Researcher: The target is the antibiotic biosynthesis monooxygenase of Brevundimonas sp.: MYGLITRLTANPGQREALTELLVGGLAYRPGCLSYIVALDPQTHDGLWVTEVWMDEAAHKASLAMPETKSFTTRGWPMIATMHDTVVTQPVGGLGLD

The starting binder is a nanobody: QVQLQESGGGLVQPGGSLRLSCAASGRIFSYANYSWFRQAPGKEREFVATAIWLWDNTFYADSVQGRFTVSRDNAKNTVYLQMNSLKPEDTAVYYCAIAIASRNERYYRYWGQGTQVTVSS

In silico complex, binder last:
């Protein structure tokens, strides 16, 4: 499995719209095993995205999809900062069997 | 520890083209985000372009949209800025930065020393 953890800071007033875009547009791609968007309770505009993919190839293939490009192009103007992405190697978890 | 080295700047006529390179060395991951900023004399450093690893996508300041293209070569840990249809207003020192994809320069951890681009007739 191939894991990604990313912290985002939305533009002021745009965190809800960004969350809806991410959940609605990016969560249901082939080979994606888990896609969780969580608000950061310590900030007004912060959020986390945790992804688990079958493998790195499945993630790369998803980026070539026109739907993925459409949603990321719409999402970027709502994002003040896309912080570092942490690459992980998930070994299991409830809901991933 | 990351070090960035820009190259490819120079003097060019209006309407001309230049290609800037930014070679990264040290502890670099293939999933790094690269950005270009520029600073003209007497002005604040401003965002130019970014290459987002997570989304495999590129984004540009309005003033350069359609004229500039950022690309990356992960095998060489190098990012490029292809600058076409150059205008005198593009005259600046161009800086490469790595780590955080933001329009705000404060969030970048590592910076190159800059390369001068001069556009004059």
């Amino acid at each position: 499995m191939y894991g990604l953890i990313t912290r985002l800071t939305a533009n002021p007033g745009q965190r809800e719209a960004l969350t809806e875009l991410l959940v609605g547009g990016l969560a249901y791609r082939p080979g994606c095993l888990s896609y969780i968007v969580a608000l950061d309770p310590q900030t007004h505009d912060g959020l986390w995205v945790t992804e688990v993919w079958m493998d790195e190839a499945a993630h790369k293939a998803s980026l070539a999809m026109p739907e993925t490009k459409s949603f990321t192009t719409r999402g970027w103007p709502m994002i003040a900062t896309m912080h570092d992405t942490v690459v992980t190697q998930p070994v299991g978890g409830l809901g991933l069997d | 520890q990351v070090q960035l080295q820009e190259s490819g700047g120079g003097l060019v006529q209006p309407g001309g083209s230049l290609r800037l390179s930014c070679a990264a060395s040290g502890r670099i991951f293939s999933y790094a985000n690269y950005s270009w900023f520029r600073q003209a004399p007497g002005k604040e450093r401003e965002f130019v372009a970014t290459a987002i690893w997570l989304w495999d996508n590129t984004f540009y300041a309005d003033s350069v949209q359609g004229r500039f293209t950022v690309s990356r070569d992960n095998a060489k840990n190098t990012v490029y800025l292809q600058m076409n249809s150059l205008k005198p207003e593009d005259t600046a020192v161009y800086y490469c930065a790595i780590a955080i994809a933001s329009r705000n320069e404060r969030y970048y951890r590592y910076w190159g020393q800059g390369t001068q681009v001069t556009v004059s007739s």

Where do they meet?

Modeller: Every structure and binding outcome here is a prediction, with nothing measured. Numbering runs sequentially along each chain and follows no antibody scheme.

The site spans target helices and strands. In the binder's CDR2 region, T50, I52, W55 and F59 gather around target W76, while W53 and L54 cover target L4, T6, M82, T85 and V87. In CDR3, binder residues 101 to 103 hydrogen bond along target I79 to M82, and binder R109 forms a salt bridge with target D84.

Researcher: What is your verdict on Y31F with A101G?

Modeller: Unfavourable; predicted binding goes down. In the starting design, binder Y31 rests against target V87, and binder A101 touches target W76 while pairing backbones with target M82. The mutant has no reliable pose. Glycine may loosen that pairing, but the effects of the two mutations cannot be separated.

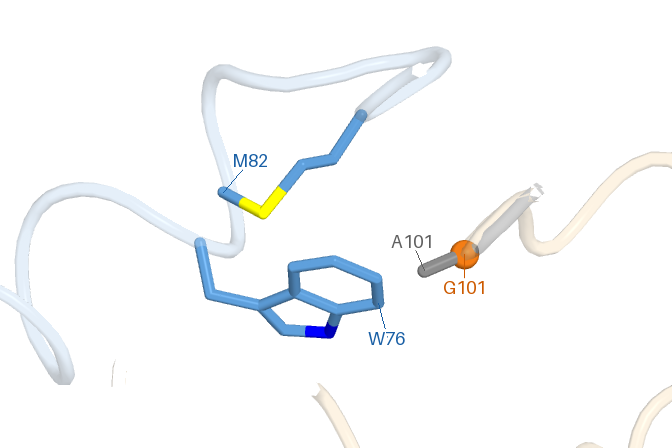
A101G beside target W76 and M82, with the old side chain gray, the new one orange and target residues blue. Only one of the repeated predictions is pictured each time, with dashes for its possible hydrogen bonds; only those that persist from model to model count as bonds in the text.

Researcher: Would W55V with F59M make binding worse or better?

Modeller: Worse, by prediction. Binder W55 lies against target T72, W76, I79 and M82, and binder F59 against target T73 and W76. The mutant cannot be placed with confidence, plausibly because removing both aromatic side chains leaves this surface poorly covered.

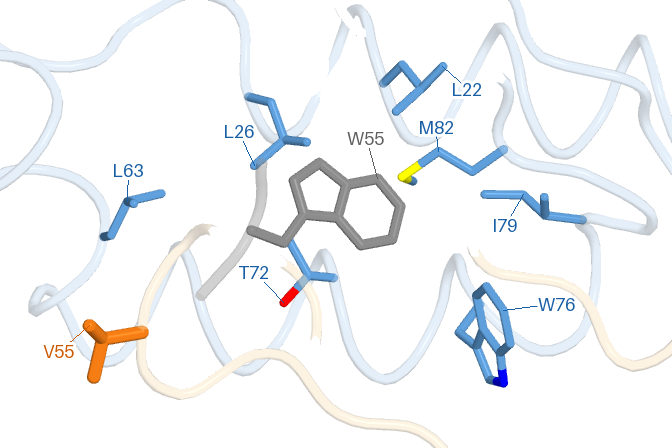
W55V laid onto the earlier pose, with target L22, L26, L63, T72, W76, I79 and M82.

Researcher: Estimate whether D56W improves, impairs or maintains binding.

Modeller: It likely impairs it. Binder D56 touches target L63 and has a backbone hydrogen bond to target K69. With tryptophan, no dependable binding mode emerges, so a bulky ring may be a poor substitute for the short acid.

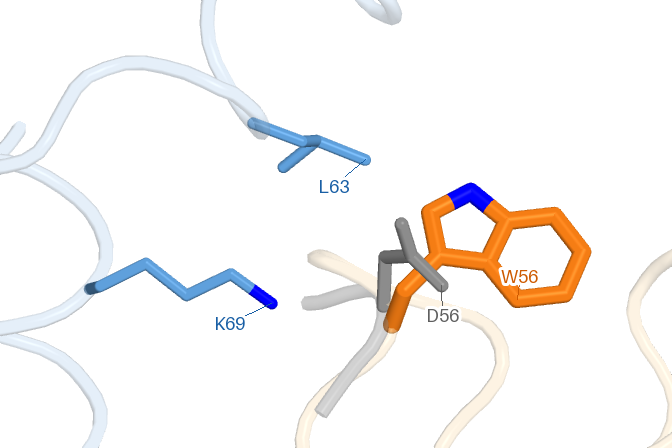
D56W laid onto the earlier pose, with target L63 and K69.

Researcher: How do you judge Y31L with W55M?

Modeller: Unfavourable; computed binding falls. The original rings meet target V87 and the patch around target W76, respectively, and without them the pose is uncertain. Hydrophobic character alone may not replace their shapes, though either mutation could be responsible.

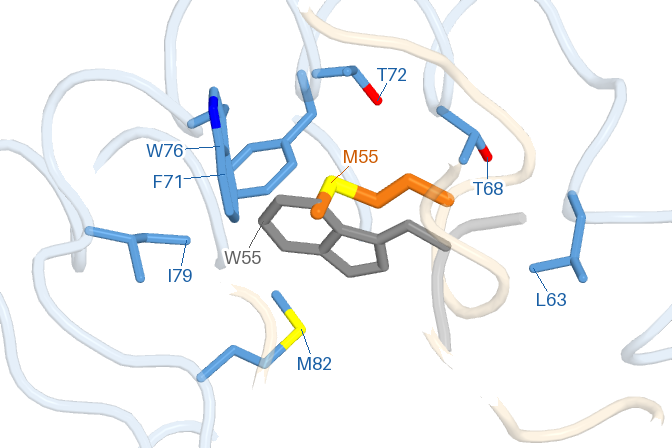
W55M with target L63, T68, F71, T72, W76, I79 and M82.

Researcher: Would A99G leave the binder worse or better?

Modeller: Far better in the prediction, and this becomes the best design so far. Binder A99 only grazes target D84, and glycine has no steady contact. Elsewhere, binder D56 gains a salt bridge to target K69, while binder S102 loses its hydrogen bond to target T81 and binder R109 its bridge to target D84. These contacts do not explain so large a gain; CDR3 may settle differently.

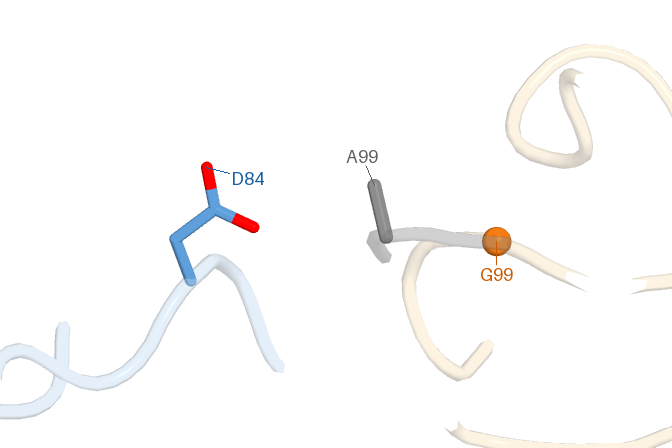
A99G with target D84.

Researcher: On that new background, what is your estimate for Y107N?

Modeller: It likely maintains binding, and is not kept. Binder Y107 leans on target T81, which asparagine hardly reaches. That packing seems to contribute little in this design.

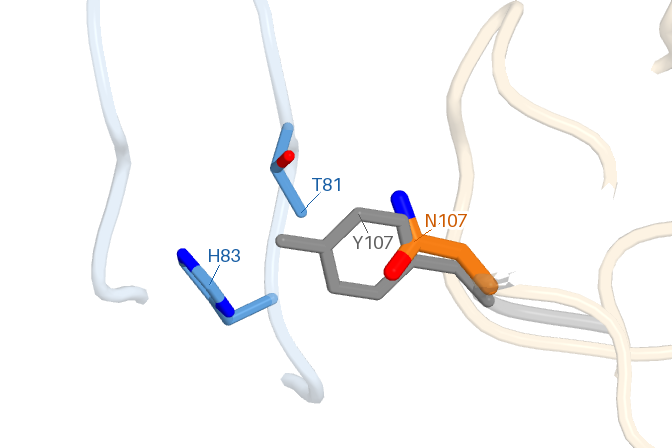
Y107N with target T81 and H83.

Researcher: Your verdict on D56Y with S102K?

Modeller: Strongly unfavourable; predicted binding drops sharply. Tyrosine removes the charge that pairs with target K69. Lysine replaces a small serine that fits against target T81 and hydrogen bonds to the backbone of target A80. With no trustworthy pose, lost charge pairing and crowding both remain possible causes.

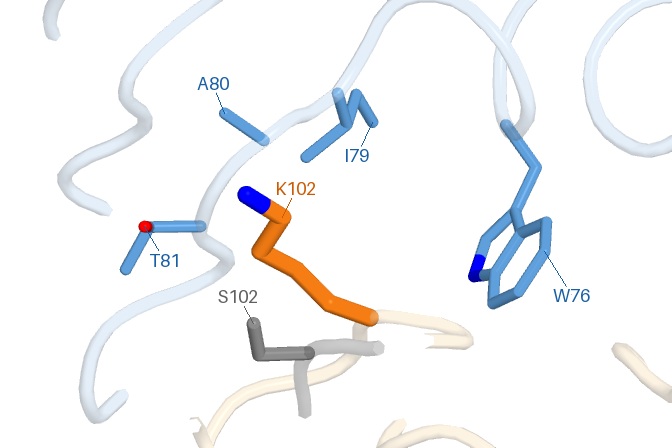
S102K with target W76, I79, A80 and T81.

Researcher: Would S30R make binding worse or better?

Modeller: Neither, as modelled, so serine stays. Binder S30, in CDR1, has no lasting target contact, whereas arginine forms a salt bridge with target E56. The cost of desolvating and ordering the charged groups may cancel their attraction.

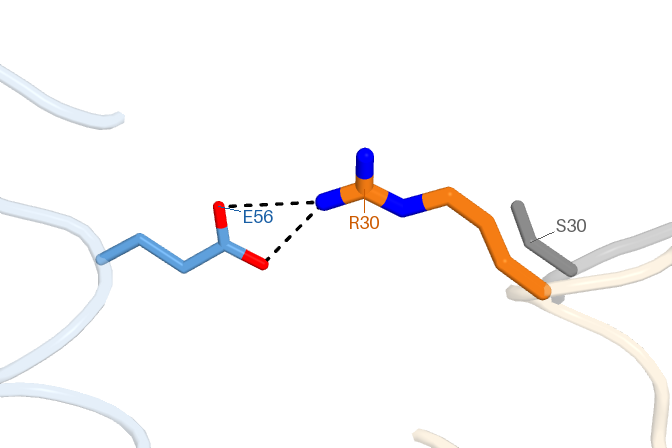
S30R with target E56.

Researcher: Does I100A improve, impair or maintain binding?

Modeller: It likely improves it, and joins A99G in the best design so far. Binder I100 sits against target H83 and D84, while alanine only skims target T81 to D84. Binder S102 regains its hydrogen bond to target T81 and binder Y107 reaches target H83, although binder D56 loses its salt bridge. Less bulk may let neighbouring CDR3 residues seat better.

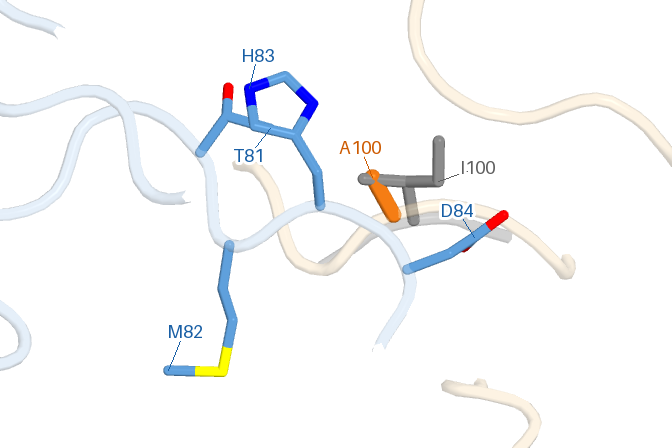
I100A with target T81, M82, H83 and D84.

Researcher: What verdict does N57R with R103P get?

Modeller: Unfavourable; modelled binding goes down. Binder N57 hydrogen bonds to target T72, and arginine adds target T73 and the K69 backbone, which suggests a good reach, although binder D56 loses its bond to target K69. Proline at 103 still touches target W76 but loses the arginine's hydrogen bonds to the backbone of target W76 and I79. That loss may outweigh the gains, but this pair does not isolate it.

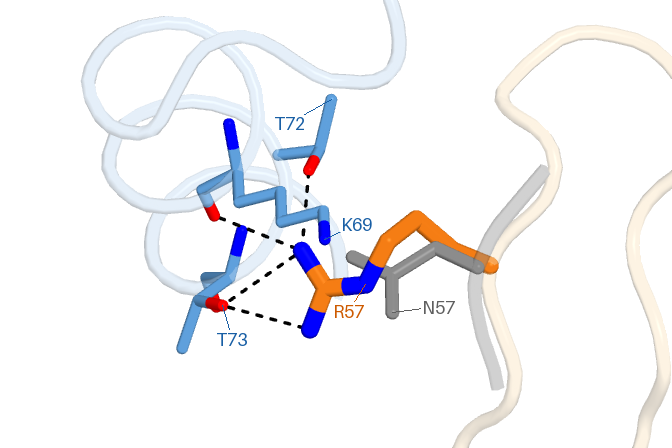
N57R with target K69, T72 and T73.

Researcher: Would S102G be worse or better?

Modeller: Worse, the prediction says. Binder S102 hydrogen bonds to target T81 and the backbone of target A80, whereas glycine merely brushes them. Binder A101 also comes off target W76, and new bonds from binder N33 to target D84 do not compensate. The serine hydroxyl probably helps hold the loop in place.

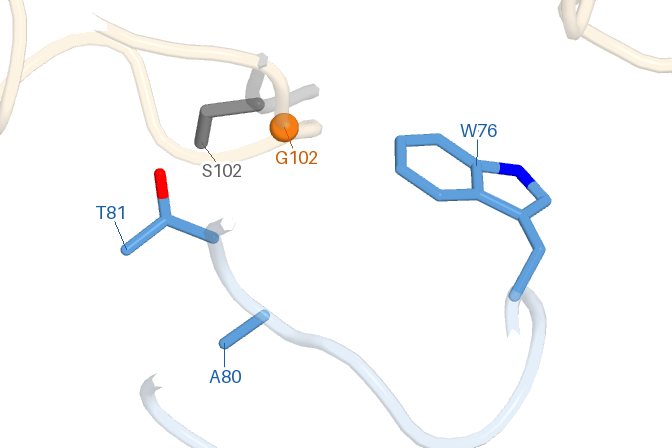
S102G with target W76, A80 and T81.

Researcher: Estimate the effect of D56E with R103T.

Modeller: The pair likely impairs binding. Glutamate keeps contact with target L63 and trades the backbone bond to target K69 for a salt bridge with target K60. Threonine makes only glancing contact and lacks the arginine's bonds to the backbone of target W76 and I79. Suspicion again falls on binder position 103, without proof.

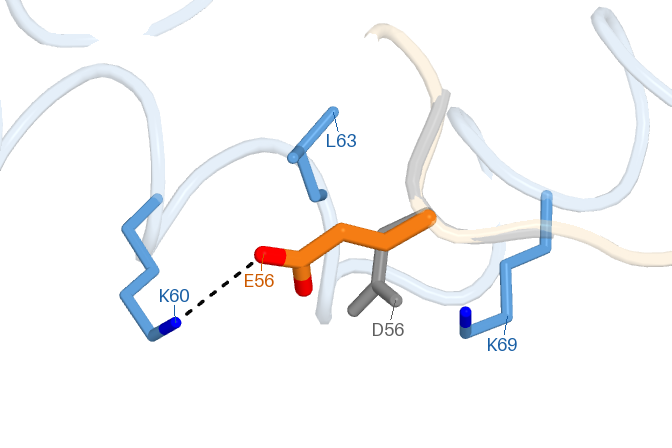
D56E with target K60, L63 and K69.

Researcher: And the verdict on D56V alone?

Modeller: Unfavourable; expected binding declines. Valine still meets target L63, but the backbone bond to target K69 disappears. Binder F59 also leaves target T72, while binder Y31 gains contact with target V87. A short, polar acid may suit this lysine-flanked spot better than a branched hydrophobic group.

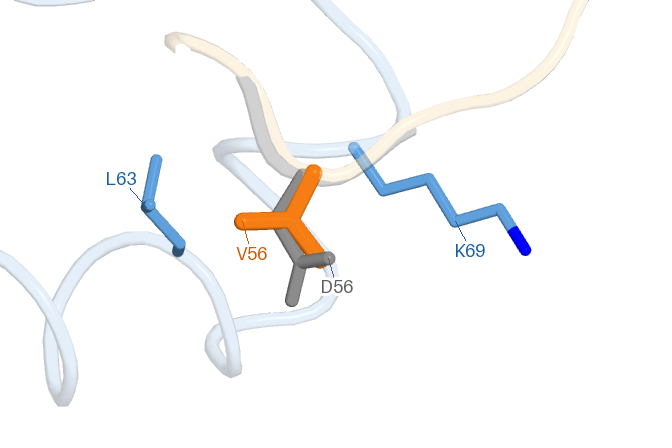
D56V with target L63 and K69.

Researcher: Would S102I make this binder worse or better?

Modeller: Far worse, by prediction, with no credible pose. Isoleucine lacks the hydroxyl that serine offers to target A80 and T81, and adds branched bulk. Taken with glycine, this suggests that the position needs both compactness and hydrogen bonding.

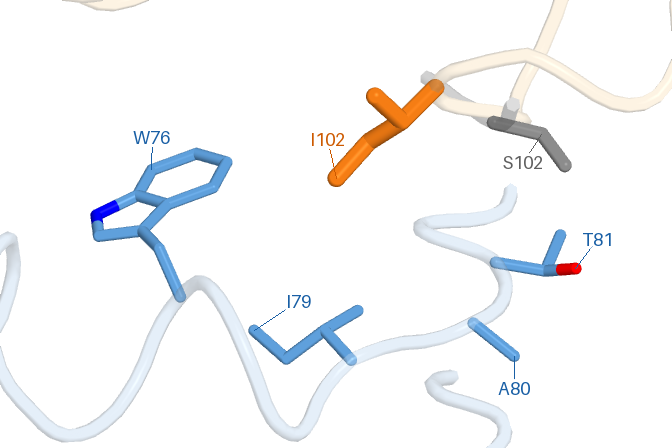
S102I with target W76, I79, A80 and T81.

Researcher: What do you estimate for I28D with N57R?

Modeller: They likely improve binding, and both enter the best design so far. Binder position 28 has no steady target contact before or after. Binder R57 again extends the hydrogen bonding from target T72 to target T73 and the K69 backbone, while binder D56 loses its bond to target K69 and binder F59 its contact with target T72. Arginine offers the visible explanation, but an indirect contribution from I28D cannot be excluded.

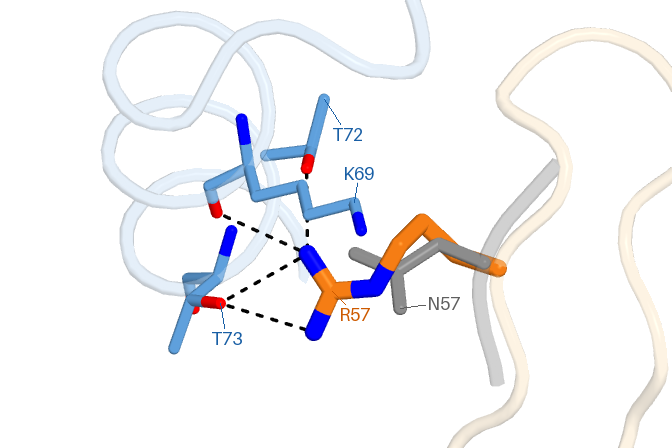
N57R with target K69, T72 and T73.

Researcher: How do you judge G99K?

Modeller: Neutral; predicted binding is flat, and glycine stays. Glycine scarcely reaches target D84, whereas lysine lies against it and forms a salt bridge. Binder N33 gains hydrogen bonds along target M82 to D84, but binder S102 loses its bond to target T81 and binder Y107 leaves target H83. This looks like an even trade, so position 99 need not be tiny.

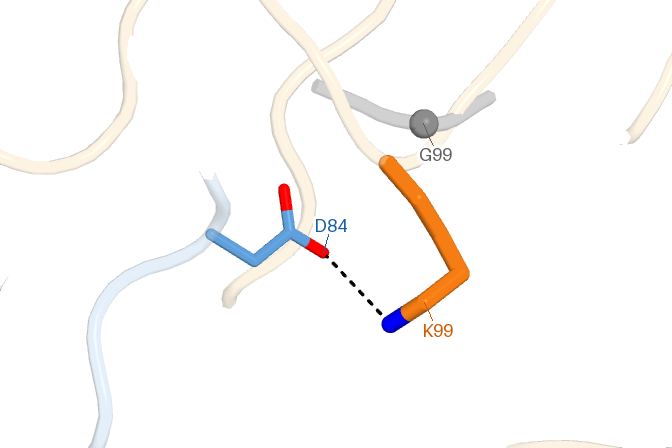
G99K with target D84.

Researcher: Would R103D be worse or better?

Modeller: Far worse, as computed. Binder R103 rests on target W76 and hydrogen bonds to the backbone of target W76 and I79, and the mutant has no reliable placement. Aspartate is short and cannot donate hydrogen bonds to backbone carbonyls. Loss of that donor also fits the proline and threonine mutants.

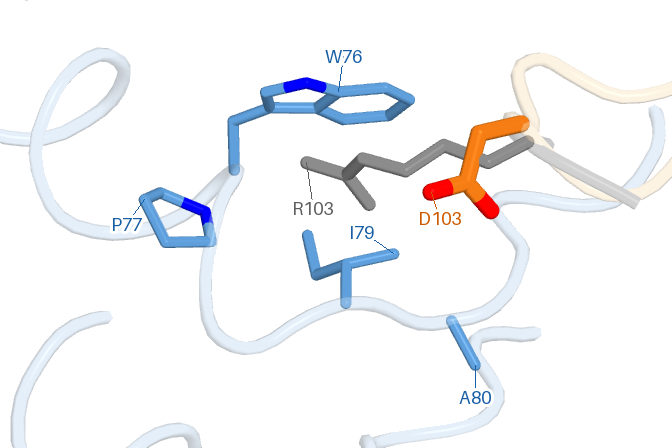
R103D laid onto the earlier pose, with target W76, P77, I79 and A80.

Researcher: Estimate what D56K with A101L does.

Modeller: It likely impairs binding severely, and the pose becomes uncertain. Binder D56 touches target L63, and lysine there could be repelled by nearby target lysines. Binder A101 tucks against target W76, where leucine could push apart the backbone pairing with target M82. Either or both may matter.

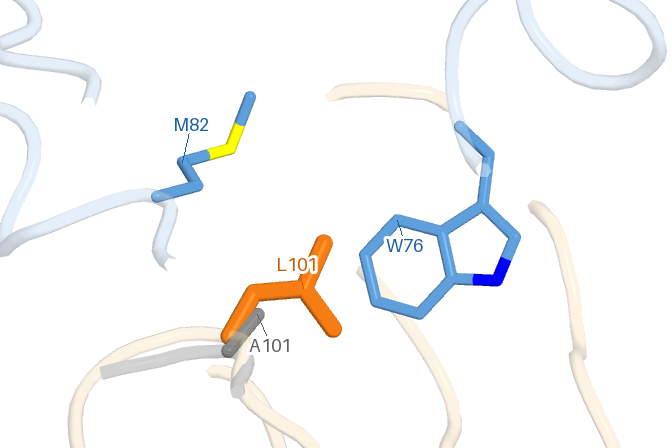
A101L with target W76 and M82.

Researcher: What is your verdict on R57F?

Modeller: Strongly unfavourable; predicted binding falls a long way. Phenylalanine lies against target T72 and W76 but gives up the arginine's hydrogen bonds to target K69, T72 and T73. Binder T50 and A101 also lose contact with target W76, and binder R103 loses its bond to that residue's backbone. The ring appears to disturb its neighbours as well as removing polar contacts.

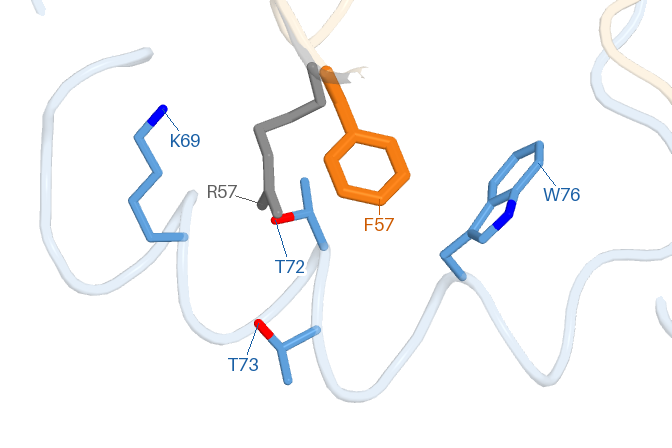
R57F with target K69, T72, T73 and W76.

Researcher: Which design comes out best overall?

Modeller: The one carrying I28D, N57R, A99G and I100A, which has a confidently modelled interface and is predicted to bind far better than the start: QVQLQESGGGLVQPGGSLRLSCAASGRDFSYANYSWFRQAPGKEREFVATAIWLWDRTFYADSVQGRFTVSRDNAKNTVYLQMNSLKPEDTAVYYCAIGAASRNERYYRYWGQGTQVTVSS

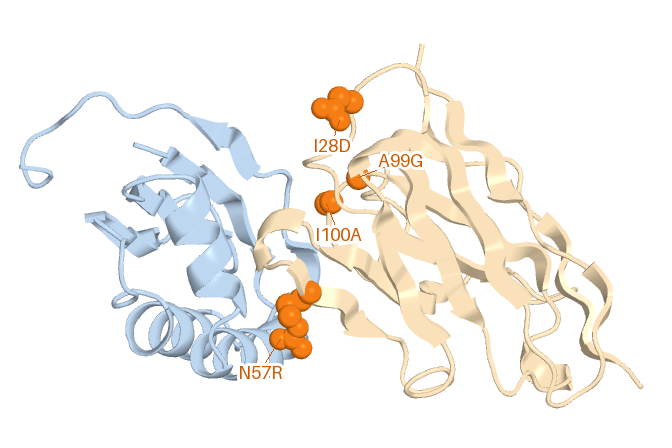
The whole final complex, with the target pale blue, the binder pale orange and side chains that differ from the start as orange spheres.

Researcher: What does this target want from a binder?

Modeller: The predictions favour a hydrophobic centre over target W76 and M82, bordered by hydrogen bonds. Binder T50, I52, L54, W55 and F59 supply that centre, and binder Y31 and W53 extend it towards target V87. The rings at 31, 55 and 59 seem worth keeping, although the evidence comes only from paired mutations.

Along target W76 to M82, the predictions favour alanine at binder 101 for close backbone pairing, a small hydroxyl at 102 and arginine's long hydrogen bond donor at 103. Just before them, glycine does far better than alanine at binder 99, with lysine about as good as glycine, and alanine beats isoleucine at 100. Towards target L63 to T73, the preference is for aspartate at binder 56 and a polar donor such as arginine at 57.

They disfavour bulk or glycine at binder 102, and possibly at 101, along with an acid at 103 and hydrophobic replacements at 56 or 57. Extra salt bridges to target E56 or D84 bring no predicted gain, so the priority is the fit around target W76 and the hydrogen bonds on either side of it.